User: What chemical problem does this site pose? The target is an AP2-like DNA-binding integrase family protein from an unclassified Kribbella, possibly just one domain of it.

Target: MSRPHLPIGTWGNVRSRAERKDAEGKVVSWRASAYFRDHDGHTREVTASAKTKGAAEHRLLTKLRDRAKITQYS

Starting antibody Fv: VH: EVQLVESGGGLVQPGGSLRLSCAASGFTFRHYITHWVRQAPGKGLEWVASILPIIDLTSYADSVKGRFTISADTSKNTAYLQMNSLRAEDTAVYYCARMPYGPYNPEENRDYWGQGTLVTVSS VL: DIQMTQSPSSLSASVGDRVTITCRASQSINNLLAWYQQKPGKAPKLLIYSASYLQSGVPSRFSGSRSGTDFTLTISSLQPEDFATYYCQQADLVDLRLTFGQGTKVEIK

Folding the sequences together gives this model.
Amino acid sequence: MSRPHLPIGTWGNVRSRAERKDAEGKVVSWRASAYFRDHDGHTREVTASAKTKGAAEHRLLTKLRDRAKITQYS
Amino acid sequence: EVQLVESGGGLVQPGGSLRLSCAASGFTFRHYITHWVRQAPGKGLEWVASILPIIDLTSYADSVKGRFTISADTSKNTAYLQMNSLRAEDTAVYYCARMPYGPYNPEENRDYWGQGTLVTVSS
Amino acid sequence: DIQMTQSPSSLSASVGDRVTITCRASQSINNLLAWYQQKPGKAPKLLIYSASYLQSGVPSRFSGSRSGTDFTLTISSLQPEDFATYYCQQADLVDLRLTFGQGTKVEIK
Repeated sequence: MSRPHLPIGTWGNVRSRAERKDAEGKVVSWRASAYFRDHDGHTREVTASAKTKGAAEHRLLTKLRDRAKITQYS
Repeated sequence: EVQLVESGGGLVQPGGSLRLSCAASGFTFRHYITHWVRQAPGKGLEWVASILPIIDLTSYADSVKGRFTISADTSKNTAYLQMNSLRAEDTAVYYCARMPYGPYNPEENRDYWGQGTLVTVSS
Repeated sequence: DIQMTQSPSSLSASVGDRVTITCRASQSINNLLAWYQQKPGKAPKLLIYSASYLQSGVPSRFSGSRSGTDFTLTISSLQPEDFATYYCQQADLVDLRLTFGQGTKVEIK
């Protein structure tokens, strides 16, 4: 079964996970990630970290959007 | 499992206002673009507005810019379309939709549409 | 803005015919072109995404292709349930803009 590739200049699902906890078990860093299909045809993981899940996801989507702008002009 | 349900359509006079709602369930709403697409009777599909809630990014078709406002309440998994200064040519069935965001996860590349809500702008 | 010129606006065909519908973009675009089918009184249904990928559950008689700014939907052997209106749709996910073609109505000859 062949799975479709990401279109060039696009990204896949955004995923988030706890990255670090303090001594009391509280999550103090979150990592968000997604795959991005670059202009050269390679699919690469893009990540971002922040103190909250929402901030990590927001930072990641900003990176993905900026990368998509660069890829579109290639 | 994934569902989108529009509400808020009805009859309104020209120059009036109406707010449509798109209630979403079964997915992480703030991560996906919600689109409003309308279809006038007997006519083709017309994109109206879009929102990506996690970064509050919005976009509007030129025909509605300045009159319509798209917004989202992520705590309620609901998108809204506030329609002001309505005109007869805004008469249409309004759909909210989630469209393919990429092919990386085929189970999640599926389009989802509501059943539509009718807006009639008439005297 | 990007314009999508869809042709033909309508066609008549018989069951078993090969049907081809074309969309041309007004400028070079990414590969985020989709084909939708719509029957009267229903919401649109995705057939093809990313120009050439068949959506799950869509019969293999549907296919999509791209050559430059020309995108083509092909139905290899038209079936009675394929009488509908078809739309191409381009997406710009960076600026969150969509453009639909004007549609192609496929009717029984």

Expert: A binder has to fit both a loop rich in proline and glycine and a helix where charged and hydrophobic side chains mingle. All structures and outcomes here are computed predictions, not measurements. HC and LC mark the antibody's heavy and light chains, each numbered sequentially; residues without either label are the target's.

User: The first step is HC Y101V with LC L32V. HC Tyr101 rests against Trp11, and LC Leu32 against Pro7 and Thr10. What happens?

Expert: The variant is inferior to the start by the score and has no reliable pose. Both side chains shrink, which may cost contact with the loop.

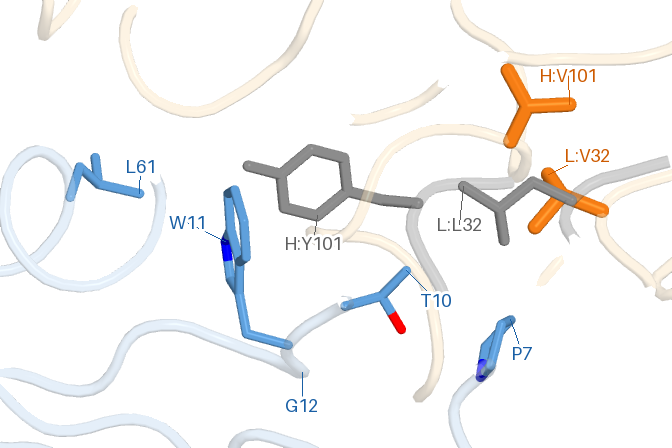
HC Y101V and LC L32V near Pro7, Thr10 and Trp11, with old side chains gray, new ones orange and target residues blue. These views use one predicted model apiece and draw its polar contacts as dashes; only those that persist from model to model count as bonds in the text.

User: What about HC R30H/L57F/P103L/E107L? HC Arg30 pairs with Glu57 near like-charged Lys53, HC Leu57 meets Arg65, HC Pro103 grazes Leu6, and HC Glu107 pairs with Arg3.

Expert: The score is about level, so the start remains the current lead. No dependable pose shows whether anything compensates for the salt bridges.

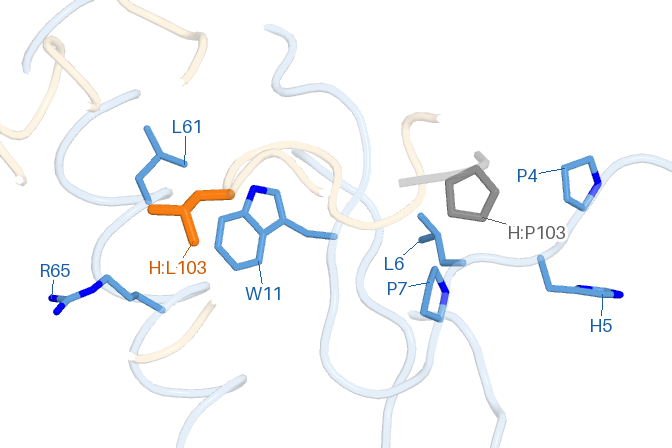
HC P103L overlaid on the earlier pose, near Leu6, Pro7 and Trp11.

User: And HC R30I/P103K, replacing that same Glu57 partner and the proline beside Leu6?

Expert: By the score it is inferior, and its placement is uncertain. Lysine may suit the nonpolar Leu6 poorly, but the two changes cannot be separated.

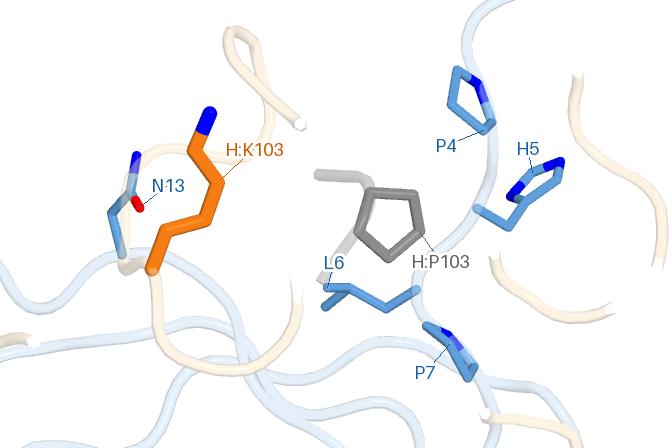
HC P103K overlaid on the earlier pose, near Pro4, Leu6 and Pro7.

User: HC Pro106 lies against Arg3 and Pro4, and LC Tyr49 against Pro4. How does HC P106R with LC Y49W fare?

Expert: It roughly ties the current lead and is not kept. Without a trustworthy pose, the new contacts are unknown.

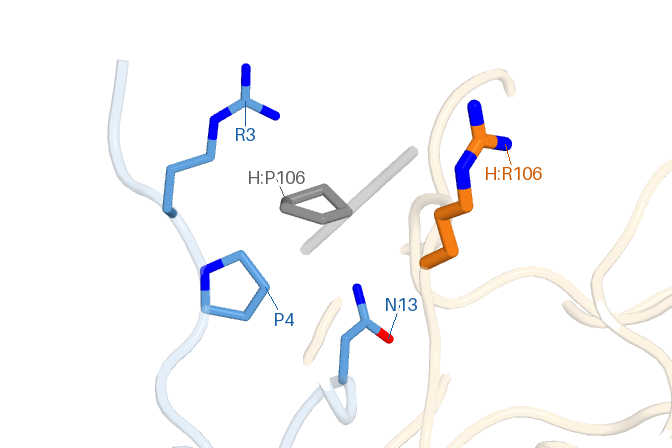
HC P106R overlaid on the earlier pose, near Arg3, Pro4 and Asn13.

User: Next is HC I54Y/E108Y. HC Ile54 touches Glu57 and Leu61, while HC Glu108 hydrogen-bonds to Asn13.

Expert: This pair scores as inferior. No pose is convincing, so crowding of the helix by tyrosine is only a guess.

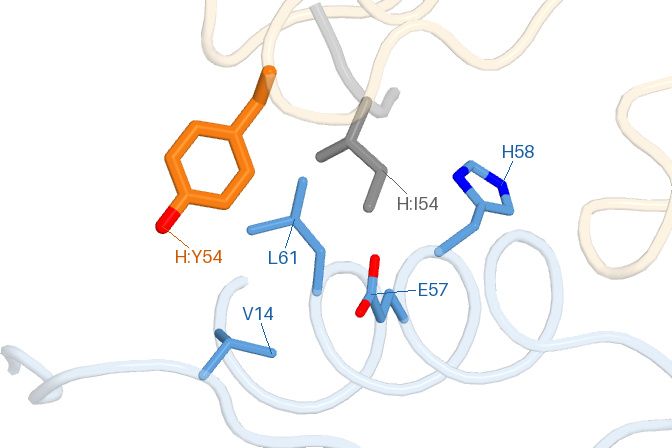
HC I54Y near Glu57, His58 and Leu61.

User: What of HC L57Y with LC L32K, replacing the leucines on Arg65 and on Pro7 and Thr10?

Expert: The result is inferior by the score, with the binding position unresolved. A charge beside Pro7 could be costly, as could the bulkier ring at Arg65.

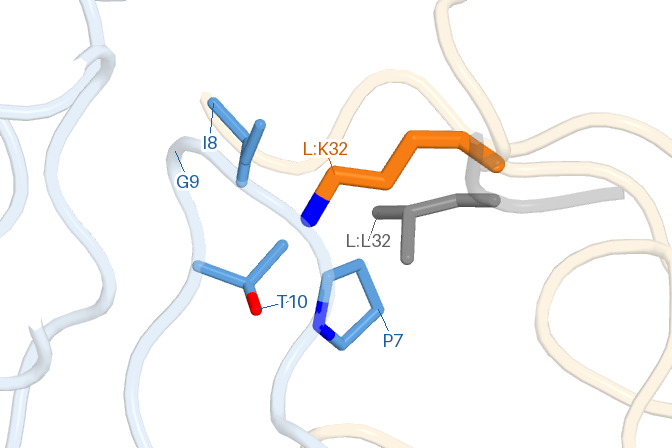
LC L32K overlaid on the earlier pose, near Pro7, Ile8 and Thr10.

User: In LC D92N/R97W, LC Asp92 only brushes Gln72, and LC Arg97 has no lasting target contact. What follows?

Expert: It is far superior by the score and becomes the current lead. LC Asn92 still just brushes Gln72, and LC Trp97 makes no stable contact. Elsewhere, HC Pro103 settles against Trp11, HC Tyr104 forms a backbone-to-backbone hydrogen bond with it, and LC Leu93 reaches Thr10, while LC Tyr49 leaves Pro4. The effect seems indirect, perhaps through the shape of the antibody's loops.

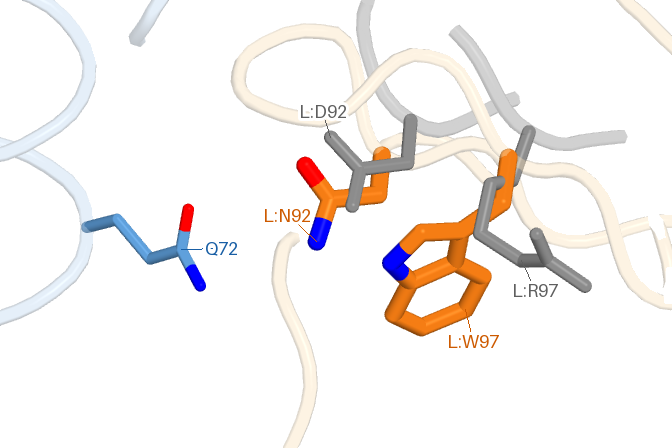
LC D92N/R97W, shown with Gln72.

User: HC Pro103 now sits on Trp11 and Gly12, and LC Tyr53 skims His5 and Arg37. What does HC P103E with LC Y53R do?

Expert: The score marks it far inferior, and no credible pose emerges. Glutamate may be hard to bury against Trp11, and arginine may be repelled by Arg37.

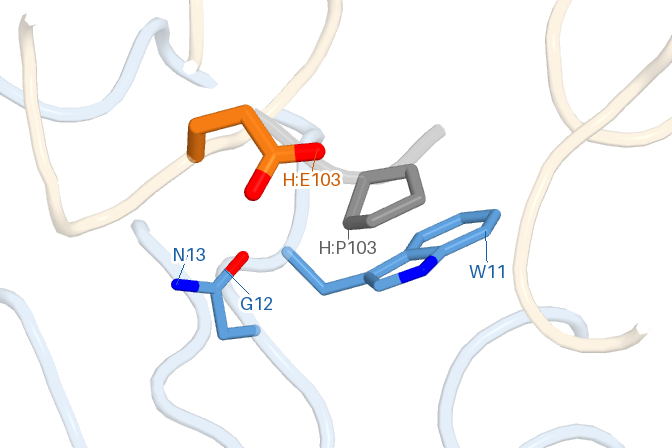
HC P103E overlaid on the earlier pose, near Trp11, Gly12 and Asn13.

User: Consider HC I55T with LC N92M. HC Ile55 covers His58 and Leu61; LC Asn92 is at the fringe, by Gln72.

Expert: That combination is far inferior by the score and cannot be placed reliably. Threonine offers the helix less hydrophobic surface, though methionine may share the blame.

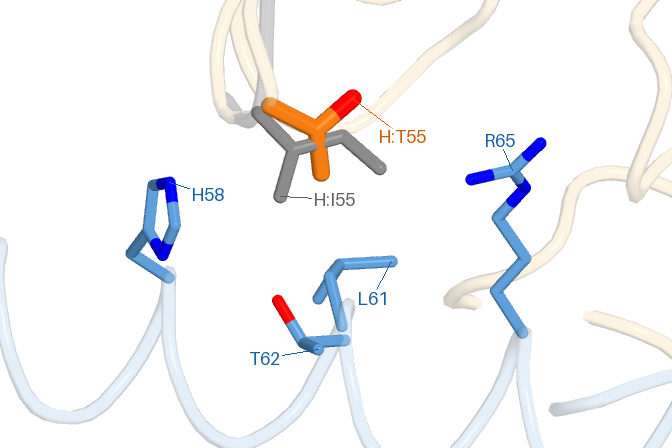
HC I55T overlaid on the earlier pose, near His58 and Leu61.

User: How about HC F29Y/P103A/E108Y/R110Y? Of the old residues, only HC Pro103 steadily touches the target, at Trp11 and Gly12.

Expert: Superior by the score, this set becomes the current lead. The pose shifts: HC Ala103 bonds backbone to backbone with Trp11, and HC Tyr108 meets Asn13, while the other new tyrosines make no steady contact. HC Tyr101 gains a backbone hydrogen bond to Trp11 and leans on it and Leu61. HC Ile54 loses Glu57, and HC Tyr104 loses Leu6 and Pro7. Alanine has the backbone NH that proline lacks, which plausibly helps, but no change is isolated.

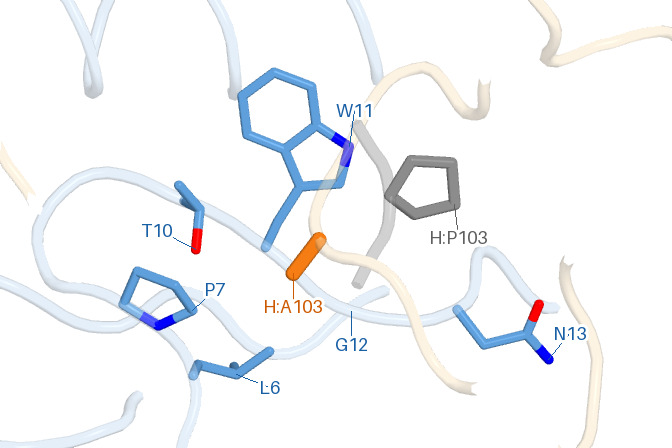
HC P103A near Thr10, Trp11 and Gly12.

User: Then comes HC R30P with LC Q27L/Y49H/S50E. HC Arg30 grazes Gly54, LC Gln27 has no steady contact, LC Tyr49 is back on Pro4, and LC Ser50 brushes Pro7.

Expert: This variant proves far inferior by the score, with no firm pose. More polar groups beside the target's prolines, or a backbone constrained by the new proline, could be responsible.

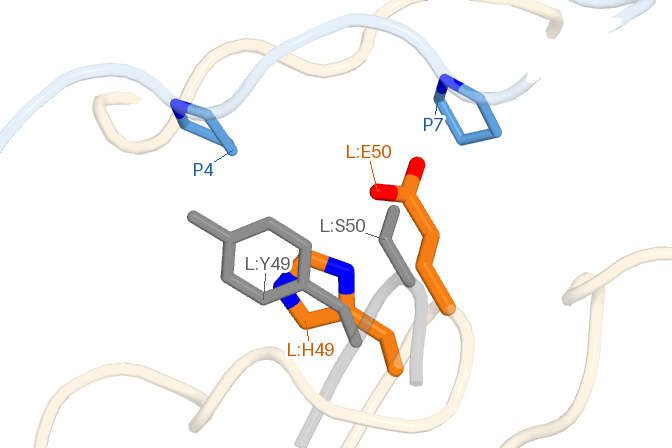
LC Y49H/S50E near Pro4 and Pro7.

User: What about HC I33V/Y101V? HC Ile33 has no regular target contact, and HC Tyr101 spans Trp11 and Leu61.

Expert: It comes out far inferior by the score. HC Val33 makes no steady contact, and HC Val101 still touches Trp11 but loses Leu61 and the backbone hydrogen bond. LC Asn31 releases Pro7, and LC Leu32 and LC Leu93 release Thr10, although HC Pro106 gains Pro4 and LC Ser50 gains Pro7. Valine is probably too short to bridge loop and helix.

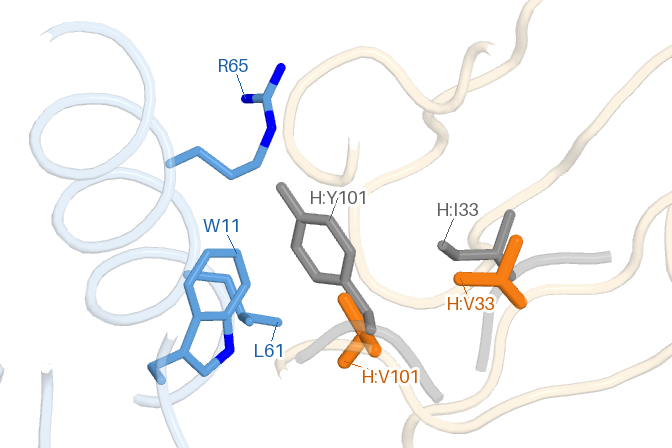
HC I33V/Y101V near Trp11, Leu61 and Arg65.

User: And LC L32V/A91R? LC Leu32 rests on Thr10, while LC Ala91 has no consistent contact.

Expert: The score rates it superior, making it the current lead. LC Val32 only skims Thr10, and LC Arg91 has no steady partner on the target. The pose moves, bringing HC Tyr104 onto Pro4, Leu6 and Gly12, while HC Tyr108 leaves Asn13 and LC Asn31 leaves Pro7. That reseating may explain the gain. LC L32V also featured in the first step, so its effect may depend on what accompanies it.

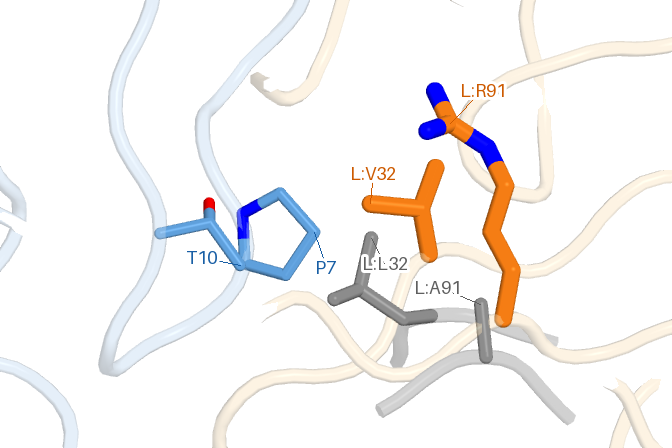
LC L32V/A91R near Pro7 and Thr10.

User: HC Ile55 touches His58, and HC Tyr104 covers Pro4, Leu6 and Gly12. What comes of HC I55T/Y104F?

Expert: By the score, the pair is inferior. HC Thr55 keeps His58, and HC Phe104 keeps Pro4 and Leu6 but not Gly12; LC Tyr53 also loses Arg3. The missing hydroxyl may matter, but so may the more polar threonine.

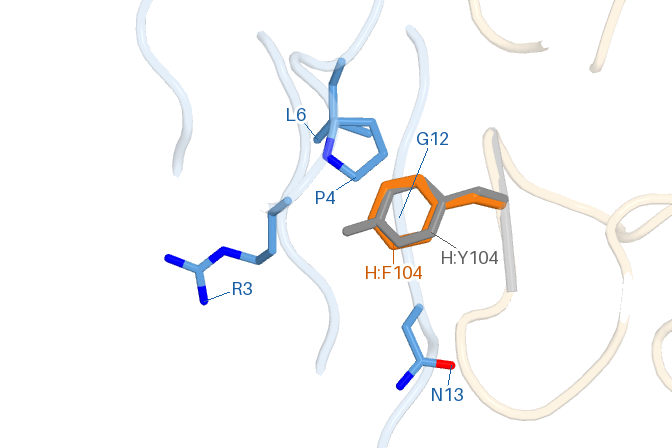
HC Y104F near Pro4, Leu6 and Gly12.

User: Take HC L57G with LC V94F. HC Leu57 lies along Arg65; LC Val94 makes a backbone hydrogen bond to Arg65 and touches Ala68 and Lys69.

Expert: The outcome is far inferior by the score. HC Gly57 loses contact, while LC Phe94 spreads over Arg65, Ala68, Lys69 and Gln72 without the hydrogen bond. HC Asn105 gains a hydrogen bond to Asn13, but HC Tyr104 loses Gly12, HC Pro106 loses Asn13, and LC Ile29 loses Ile8. Broader coverage apparently cannot replace the original grip on Arg65.

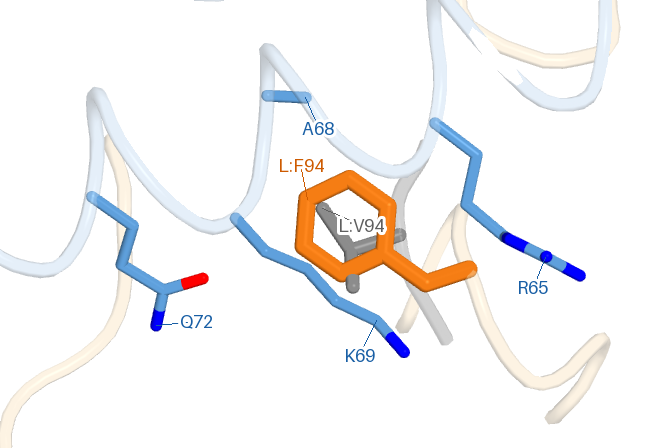
LC V94F near Arg65, Ala68, Lys69 and Gln72.

User: What if the ring moves over, as in HC A103F/Y104V? HC Ala103 pairs with Trp11's backbone, and HC Tyr104 sits on Pro4, Leu6 and Gly12.

Expert: That arrangement is inferior by the score. HC Phe103 keeps the backbone bond and reaches Leu6 and Pro7, but HC Val104 merely brushes Asn13. HC His31 loses Val14, HC Pro106 loses Asn13, and LC Ile29 loses Ile8. The relocated ring seems an incomplete substitute for the tyrosine.

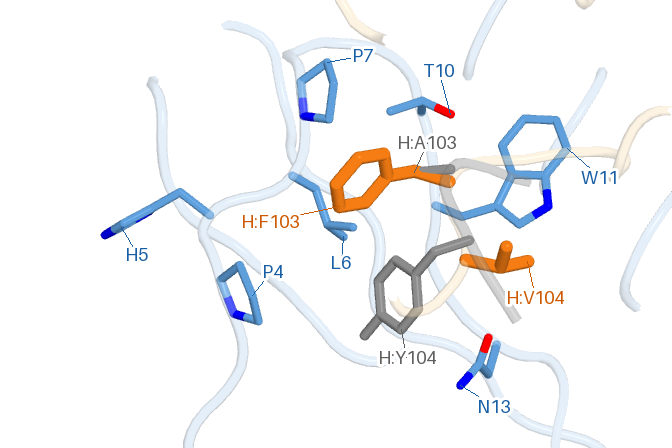
HC A103F/Y104V near Pro4, Leu6, Pro7 and Trp11.

User: How does HC Y101R with LC L93F do? HC Tyr101 bridges Trp11 and Leu61, and LC Leu93 touches Thr10 and Trp11.

Expert: It scores as far inferior. LC Phe93 keeps the leucine's partners. HC Arg101 retains the backbone hydrogen bond to Trp11 but trades packing on Trp11 and Leu61 for Val14 and a salt bridge with Glu57. HC His31 loses both Val14 and Glu57. The salt bridge seems a poor exchange, since it may displace that histidine and expose hydrophobic surface.

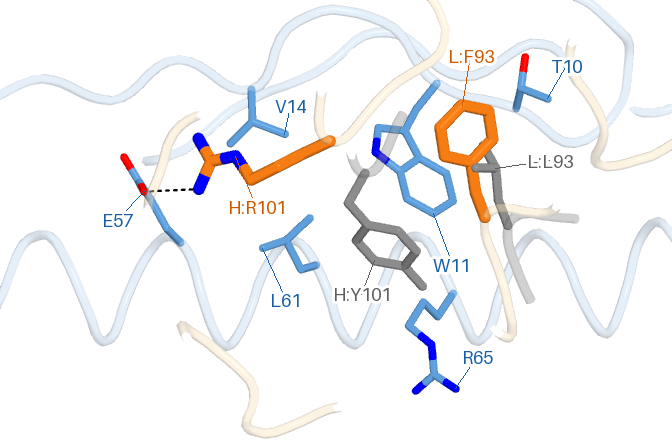
HC Y101R and LC L93F near Thr10, Trp11, Val14, Glu57 and Leu61.

User: Which design is best overall?

Expert: The one carrying HC F29Y/P103A/E108Y/R110Y and LC L32V/A91R/D92N/R97W. It is far superior to the start by the score, and its predicted interface is confident.

Final design: VH: EVQLVESGGGLVQPGGSLRLSCAASGFTYRHYITHWVRQAPGKGLEWVASILPIIDLTSYADSVKGRFTISADTSKNTAYLQMNSLRAEDTAVYYCARMPYGAYNPEYNYDYWGQGTLVTVSS VL: DIQMTQSPSSLSASVGDRVTITCRASQSINNVLAWYQQKPGKAPKLLIYSASYLQSGVPSRFSGSRSGTDFTLTISSLQPEDFATYYCQQRNLVDLWLTFGQGTKVEIK

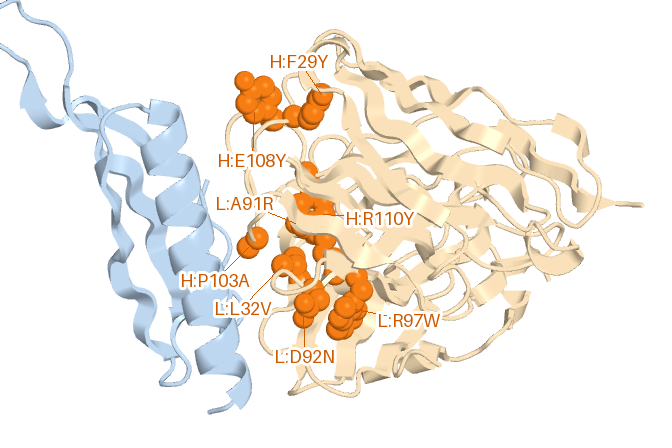
The whole final complex, with the target pale blue, the binder pale orange and side chains that differ from the start as orange spheres.

User: What does this target want from a binder?

Expert: On the loop, the predictions favor tyrosine at HC 101 to bridge Trp11 and Leu61, tyrosine at HC 104 over Pro4 and Leu6, and an uncharged HC 103 that can pair with Trp11's backbone. LC Tyr49 and LC Tyr53 cover Pro4, LC Leu93 meets Thr10 and Trp11, and LC Asn30 pairs with Ile8's backbone.

On the helix, they favor aliphatic side chains: HC Ile54 on Leu61, HC Ile55 on His58, HC Leu57 on Arg65, and compact LC Val94 on Ala68 and Lys69. Polar support comes from HC His31 at Glu57, and from LC Asp95 and the backbone of LC Val94 at Arg65. Positions with little contact, such as LC 91, 92 and 97, may help seat the loops.

They disfavor losing the ring at HC 101 or HC 104, putting charge at HC 103, and trimming the side chains at HC 55 or HC 57. Every step combines changes, so these preferences remain inferences.